Scientist: The target is a TetR family transcriptional regulator from Actinomycetes.

Target sequence: MGCPPVPDRIASGVVFTTPPSLPRGRHELARDQVVAAQREKMLIAATELLAGAGYRGFGVREICARAAVSRAAFYDNFADKDACIHTAYDRFIEVLMSRLAAGAVSIDGFVTTYLQVLDSDRVAARAFQVEMDALGRPARRRRRAAIERLAALIAGLRDAPGVPLNAHIGAIYALRQITSDALDAGGTPDLTALAPELTPWLTRMLKE

Starting binder sequence: SFDEEAAAVLVMIVDYSLESGNLDPVEIGIALVRKANEAHAAGNEGEAQYYLSELRKTERIAERNAREAAARQ

Predicted complex (target, then binder):
């Protein structure tokens, strides 16, 4: 009987950062740092497990074991597995929004940055672009809200007024689905190689 | 960092603008982020702070739009 594959670890630090070793101390600041580090480790563990084992392949026990935290620490932070995953997803979206907003110069820059973020954090990208759909309607609602935020940002980059927000939402759905399919195909795809193919099409679509 | 600060304000503008349904502040905010980042990259820190200040004013406008839209319910 072979061992099941061990989920890949998040290597890049773009979305999540391994908490630093804390100085020894009895200050309240040190306690707050320990609590924050435990929360970060649980978010990382849930993301890795989602990407590697799929939604139905792990529970709170596996999150705690991988994060090296107690079940008590988990439930102090999250009501259940789904709450943990949703919190990690929200972090992924905030990082993506921040990177896109910082690079807000053109539709080409938007597409390139979107692909670069996914390529830089492939474990997170797989978790949230491929595996998250298994969580059902609440995950779909979170995805729609995230897509609306991305659509509003790309809409502000337009130099041709009159295109409705729903067209931008449609464009973001297309971008998301193409990258989701590339991640789901397996192997080690170069997501940034999609940019020359996608940018002219999205630019034309969003200009009308 | 400077880029992160400007980006955070633009994200707030997006969120308020979605709430109000008025996306005009997003377009204005993007233009200001571009100018702020260009000035900062060129070492013109006074100019960069001016554009960041204008970006924060745009955030307050977007927030007011959201508040006014909520009041019309």

All structures and binding effects discussed here are computed predictions, not measurements.

What does Ala7→Leu/Arg34→Leu do to the binder?

Colleague: It is predicted to impair binding severely. In the starting binder, Ala7 on helix 1 sits against the target's Ser98, Ala101 and Ala102, while Arg34 on helix 2 hydrogen-bonds to the target backbone at Ala104 and Val105. The variant cannot be placed reliably on the target. Leucine may crowd position 7, and its side chain cannot hydrogen-bond at 34, but neither replacement can be singled out.

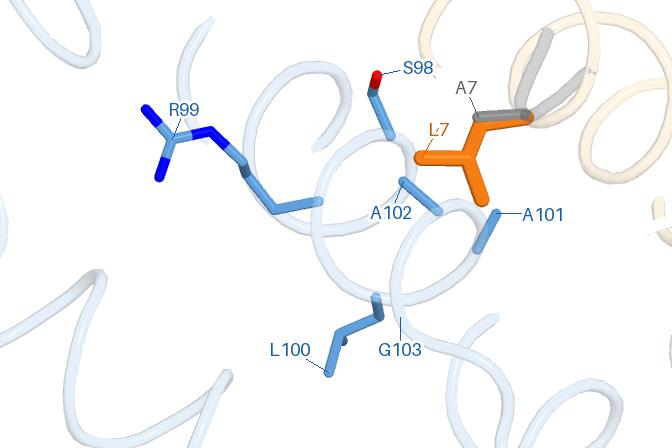
Ala7→Leu overlaid on the starting pose near target Ser98, Ala101 and Ala102, with the old side chain gray, the new one orange and target residues blue. Only one of the repeated predictions is pictured each time, with dashes for its possible hydrogen bonds; the discussion ignores those that don't recur across predictions.

Scientist: What about Val33→Tyr/Arg34→Thr?

Colleague: This design is expected to be a much weaker binder, and its position on the target is uncertain. The binder's Val33 only grazes target Ala101, and a tyrosine ring may not fit there. Threonine is probably too short to reach the target backbone as Arg34 does. Either or both could be responsible.

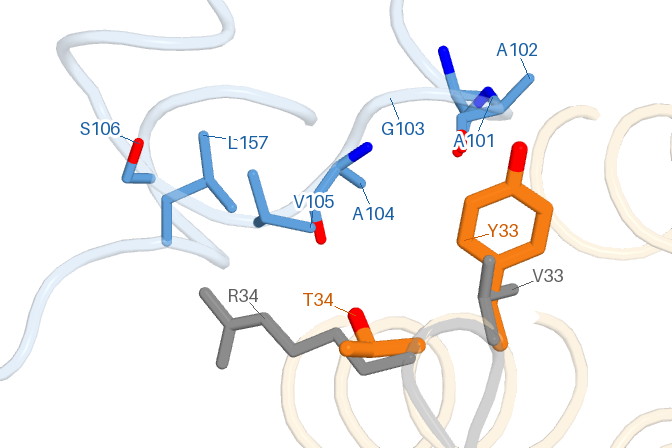
Val33→Tyr/Arg34→Thr overlaid on the starting pose near target Ala101, Ala104 and Val105.

Scientist: How does Leu18→Phe fare?

Colleague: The predicted effect is strongly negative. Leu18, on the binder's first helix, rests against target Glu148, Arg149 and Ala152. No dependable arrangement emerges with phenylalanine, so I can only infer that its rigid ring is too bulky for that spot.

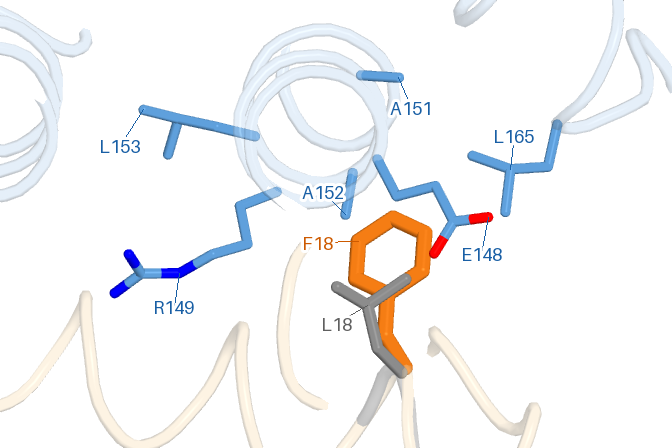
Leu18→Phe overlaid on the starting pose near target Glu148, Arg149 and Ala152.

Scientist: And Leu23→Glu, on helix 2?

Colleague: That design is predicted to bind more weakly. Leucine makes a hydrophobic contact with target Leu165, whereas glutamate only brushes that residue and target Ala155. A carboxylate probably suits this nonpolar patch poorly. The starting sequence remains the working design.

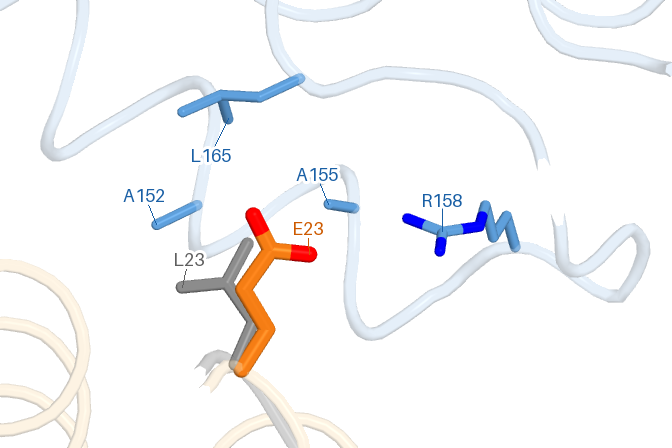
Leu23→Glu with target Ala152, Ala155, Arg158 and Leu165.

Scientist: What happens with Asp3→Val?

Colleague: It is predicted to improve binding, so Val3 enters the working design. Both side chains, near the start of helix 1, make only glancing contact with target Ala102, so the contacts don't explain the gain. Removing a charge beside a nonpolar surface is one possibility.

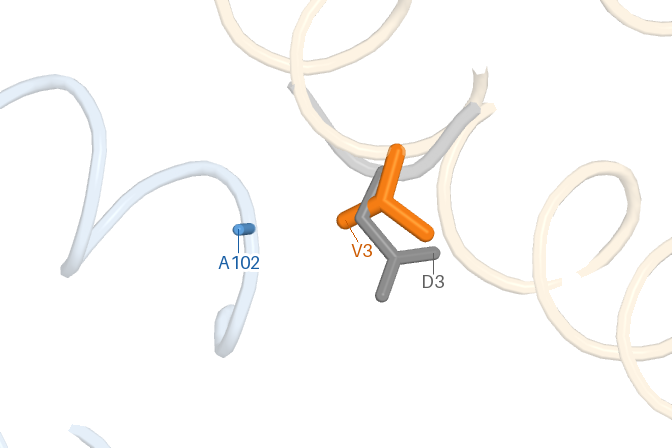
Asp3→Val beside target Ala102.

Scientist: With Val3 in place, what does Glu27→His do?

Colleague: The result is expected to be a stronger binder. Glu27, on the binder's second helix, holds a negative charge close to the target's Asp159. Histidine removes that pairing and hydrogen-bonds to the backbone of target Gly156, and relief of the repulsion plausibly helps. Elsewhere, binder Ala7 gains contact with target Ser98, while binder Arg34 loses its hydrogen bond to target Val105. His27 is carried forward.

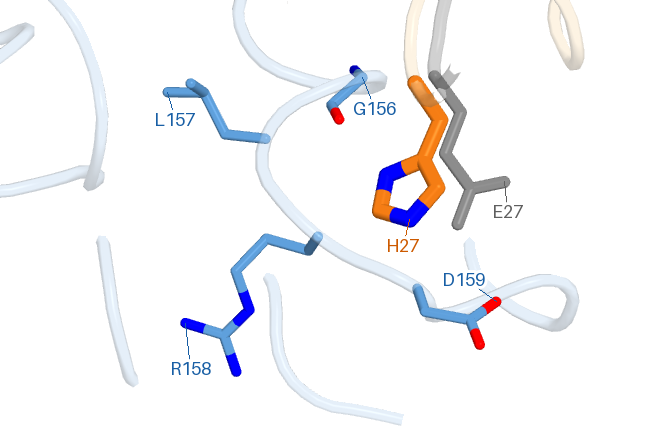
Glu27→His with target Gly156, Leu157, Arg158 and Asp159.

Scientist: How does Val14→Ile/His27→Ser compare with that?

Colleague: It is predicted to bind far more weakly. Isoleucine meets target Arg149 and Leu153 just as valine does, and serine keeps the hydrogen bond to target Gly156. However, binder Leu10 loses contact with target Leu153. The extra bulk at 14 might disturb nearby packing, or serine might cover less surface than histidine, but their effects can't be separated.

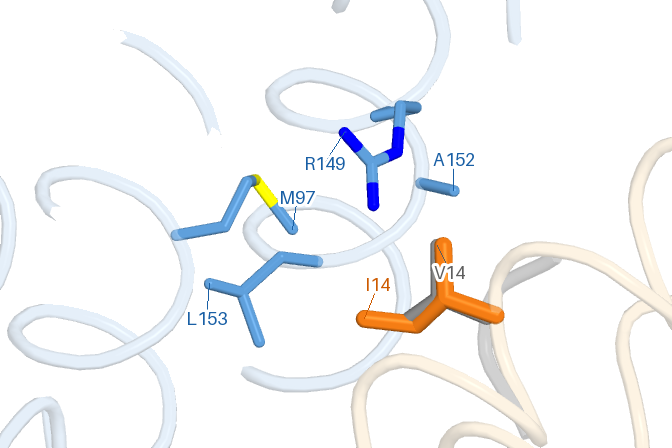
Val14→Ile with target Met97, Arg149, Ala152 and Leu153.

Scientist: What is the outcome for Leu18→Val?

Colleague: That replacement is predicted to be neutral, and Leu18 stays. Valine still reaches target Glu148, but no longer Arg149 or Ala152. Binder Ala7 also loses contact with target Ser98, and binder Asn37 its hydrogen bond to target Ala102. Set beside phenylalanine, this suggests that position 18 tolerates a smaller side chain better than a larger one.

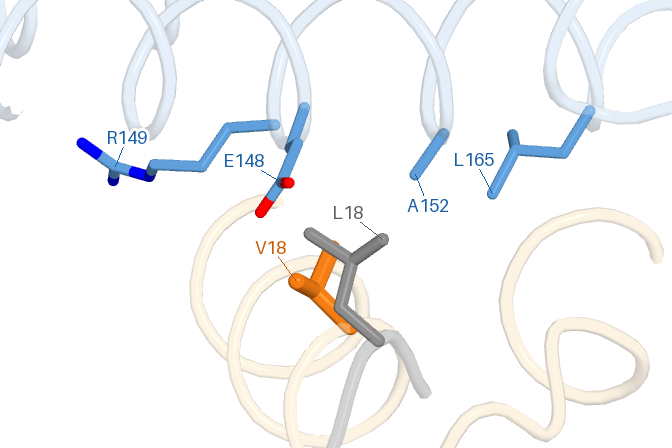
Leu18→Val with target Glu148, Arg149 and Ala152.

Scientist: And Leu10→Ile?

Colleague: The predicted effect is negative. From helix 1, leucine spans target Ala101 and Leu153, while isoleucine keeps only Ala101. Binder Ile30 also loses target Leu153, and binder Asn37 its hydrogen bond to target Ala102. In exchange, binder Val3 settles against target Ala102, and binder Arg34 hydrogen-bonds to target Val105. The isomers are the same size, so branching nearer the backbone probably gives a poorer fit. The working design keeps Leu10.

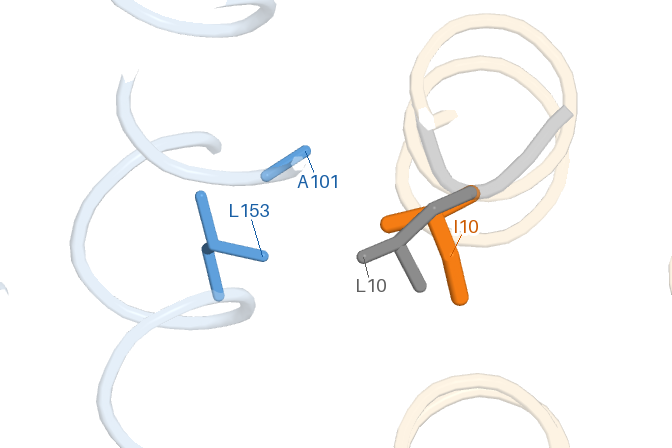
Leu10→Ile with target Ala101 and Leu153.

Scientist: What does Ala31→Lys do?

Colleague: Binding is predicted to be essentially unchanged, and the replacement is not kept. Neither residue at this helix 2 position engages the target steadily. Hydrogen bonds to the target backbone appear at Arg158, from binder His27, and at Ala104 and Val105, from binder Arg34, while binder Ala7 loses target Ser98. Extra hydrogen bonds in a model evidently need not mean tighter predicted binding.

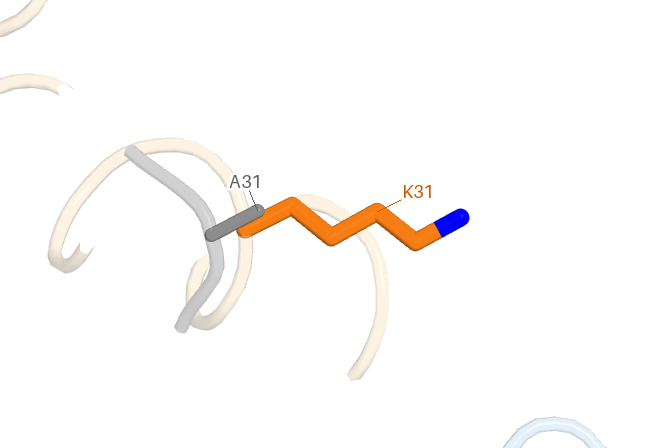
Ala31→Lys, with no target residue close enough to be drawn.

Scientist: What about Leu23→Tyr/Arg34→Pro?

Colleague: Together they are predicted to be highly deleterious. Tyrosine keeps leucine's contact with target Ala152 and adds Leu165, and proline, like arginine, lies against target Val105. Binder Asn37 loses its hydrogen bond to target Ala102. Proline lacks a backbone amide hydrogen and may distort helix 2, though tyrosine could contribute too.

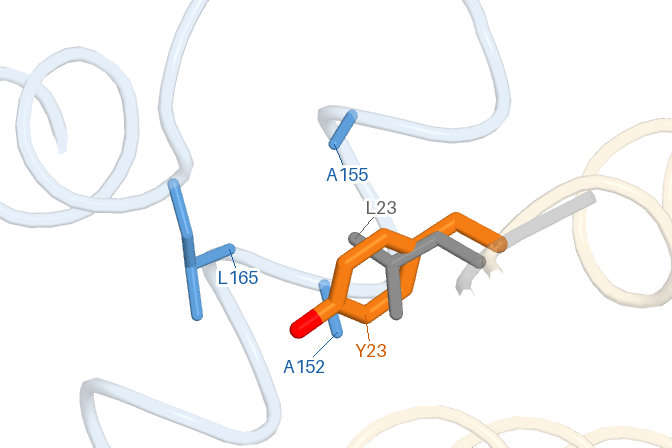
Leu23→Tyr with target Ala152, Ala155 and Leu165.

Scientist: How does Asn65→Gln turn out?

Colleague: The predicted effect is neutral. This position lies on the binder's third helix, and neither amide makes lasting contact with the target. Binder Ala7 loses target Ser98 at no apparent cost. The working design is unchanged.

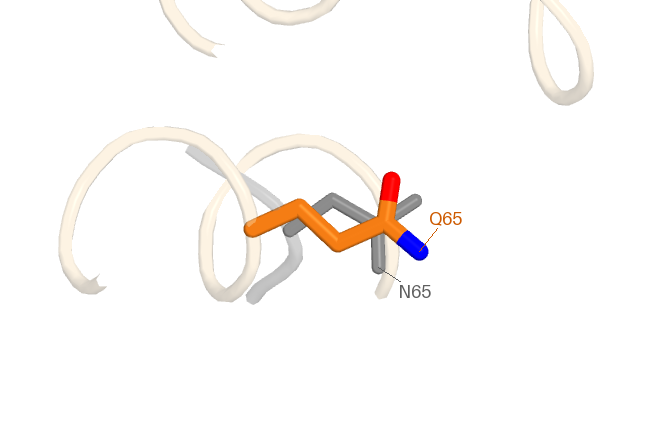
Asn65→Gln, with no target residue near enough to show.

Scientist: What comes of Met12→Arg/Asp24→Arg?

Colleague: This design is predicted to bind more tightly, and both replacements join the working design. Asp24, on the binder's second helix, has no steady partner on the target, but arginine there forms a salt bridge with target Asp159. Binder His27 also gains contact with target Arg158. Position 12 makes no consistent target contact before or after. The salt bridge is a plausible explanation, although no design isolates it.

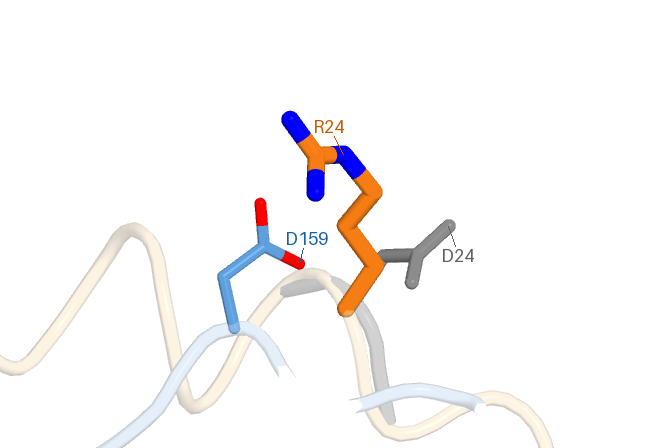
Asp24→Arg with target Asp159.

Scientist: And His27→Arg on that background?

Colleague: It is expected to bind about equally well. Histidine lies against target Gly156, Arg158 and Asp159, with a hydrogen bond to the Gly156 backbone. Arginine gives up that bond and the Arg158 contact but forms a salt bridge with Asp159. Meanwhile, binder Arg24 loses its own bridge to that aspartate, and binder Val26 loses contact with target Gly156. One bridge seems to substitute for the other. His27 stays.

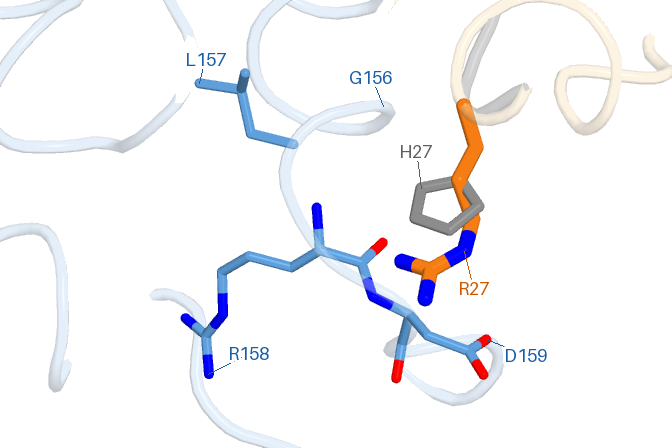
His27→Arg with target Gly156, Arg158 and Asp159.

Scientist: What does Val11→Ile do?

Colleague: It is predicted to be neutral, so Val11 remains. Valine, on helix 1, touches target Met97, and isoleucine also reaches target Ser98 and Ala101. Binder Val14 loses its contact with Met97, which may offset the added surface.

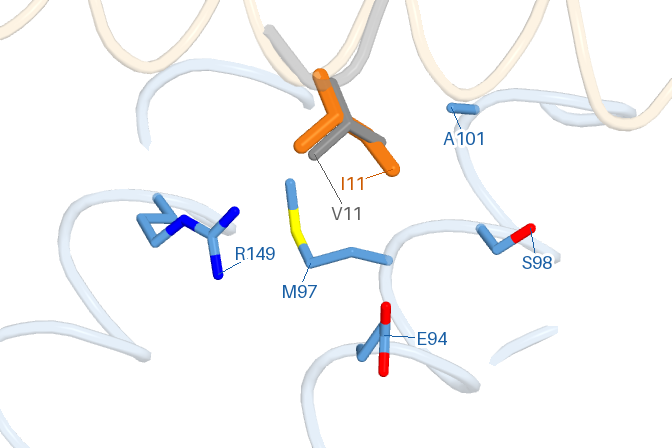
Val11→Ile with target Met97, Ser98 and Ala101.

Scientist: Which design is best overall?

Colleague: The one carrying Asp3→Val/Met12→Arg/Asp24→Arg/Glu27→His. It is predicted to bind far more tightly than the start, and its interface is modelled with confidence.

Final binder sequence: SFVEEAAAVLVRIVDYSLESGNLRPVHIGIALVRKANEAHAAGNEGEAQYYLSELRKTERIAERNAREAAARQ

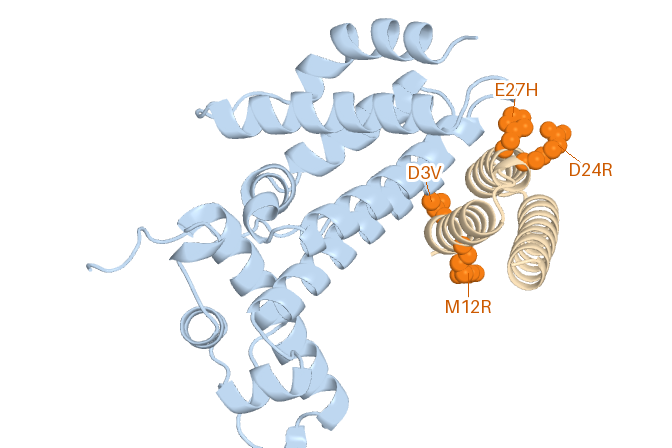
The whole final complex, with the target pale blue, the binder pale orange and the side chains that differ from the start as orange spheres.

Scientist: So what does this target want from a binder?

Colleague: The predictions favor closely fitted aliphatic side chains against the target's helices, around Met97, Ala101, Ala152 and Leu153. The binder's first helix supplies Ala7, Leu10, Val11, Val14 and Leu18, with Asp15 forming a salt bridge to target Arg149. Position 10 prefers leucine to isoleucine, while 11 accepts isoleucine and 18 accepts valine. Valine is favored over aspartate at 3.

On the binder's second helix, Leu23, Val26 and Ile30 continue the nonpolar face, Arg34 lies against target Val105, and Asn37 hydrogen-bonds to the backbone of target Ala102. Near the target's Asp159, the predictions favor histidine or arginine at binder position 27, and arginine at 24, seen only together with Arg12.

They argue against glutamate at binder positions 23 and 27 and phenylalanine at 18. Larger residues at 7, 14 and 33, tyrosine at 23, serine at 27, and leucine, threonine or proline at 34 also call for caution, though that evidence comes only from paired replacements.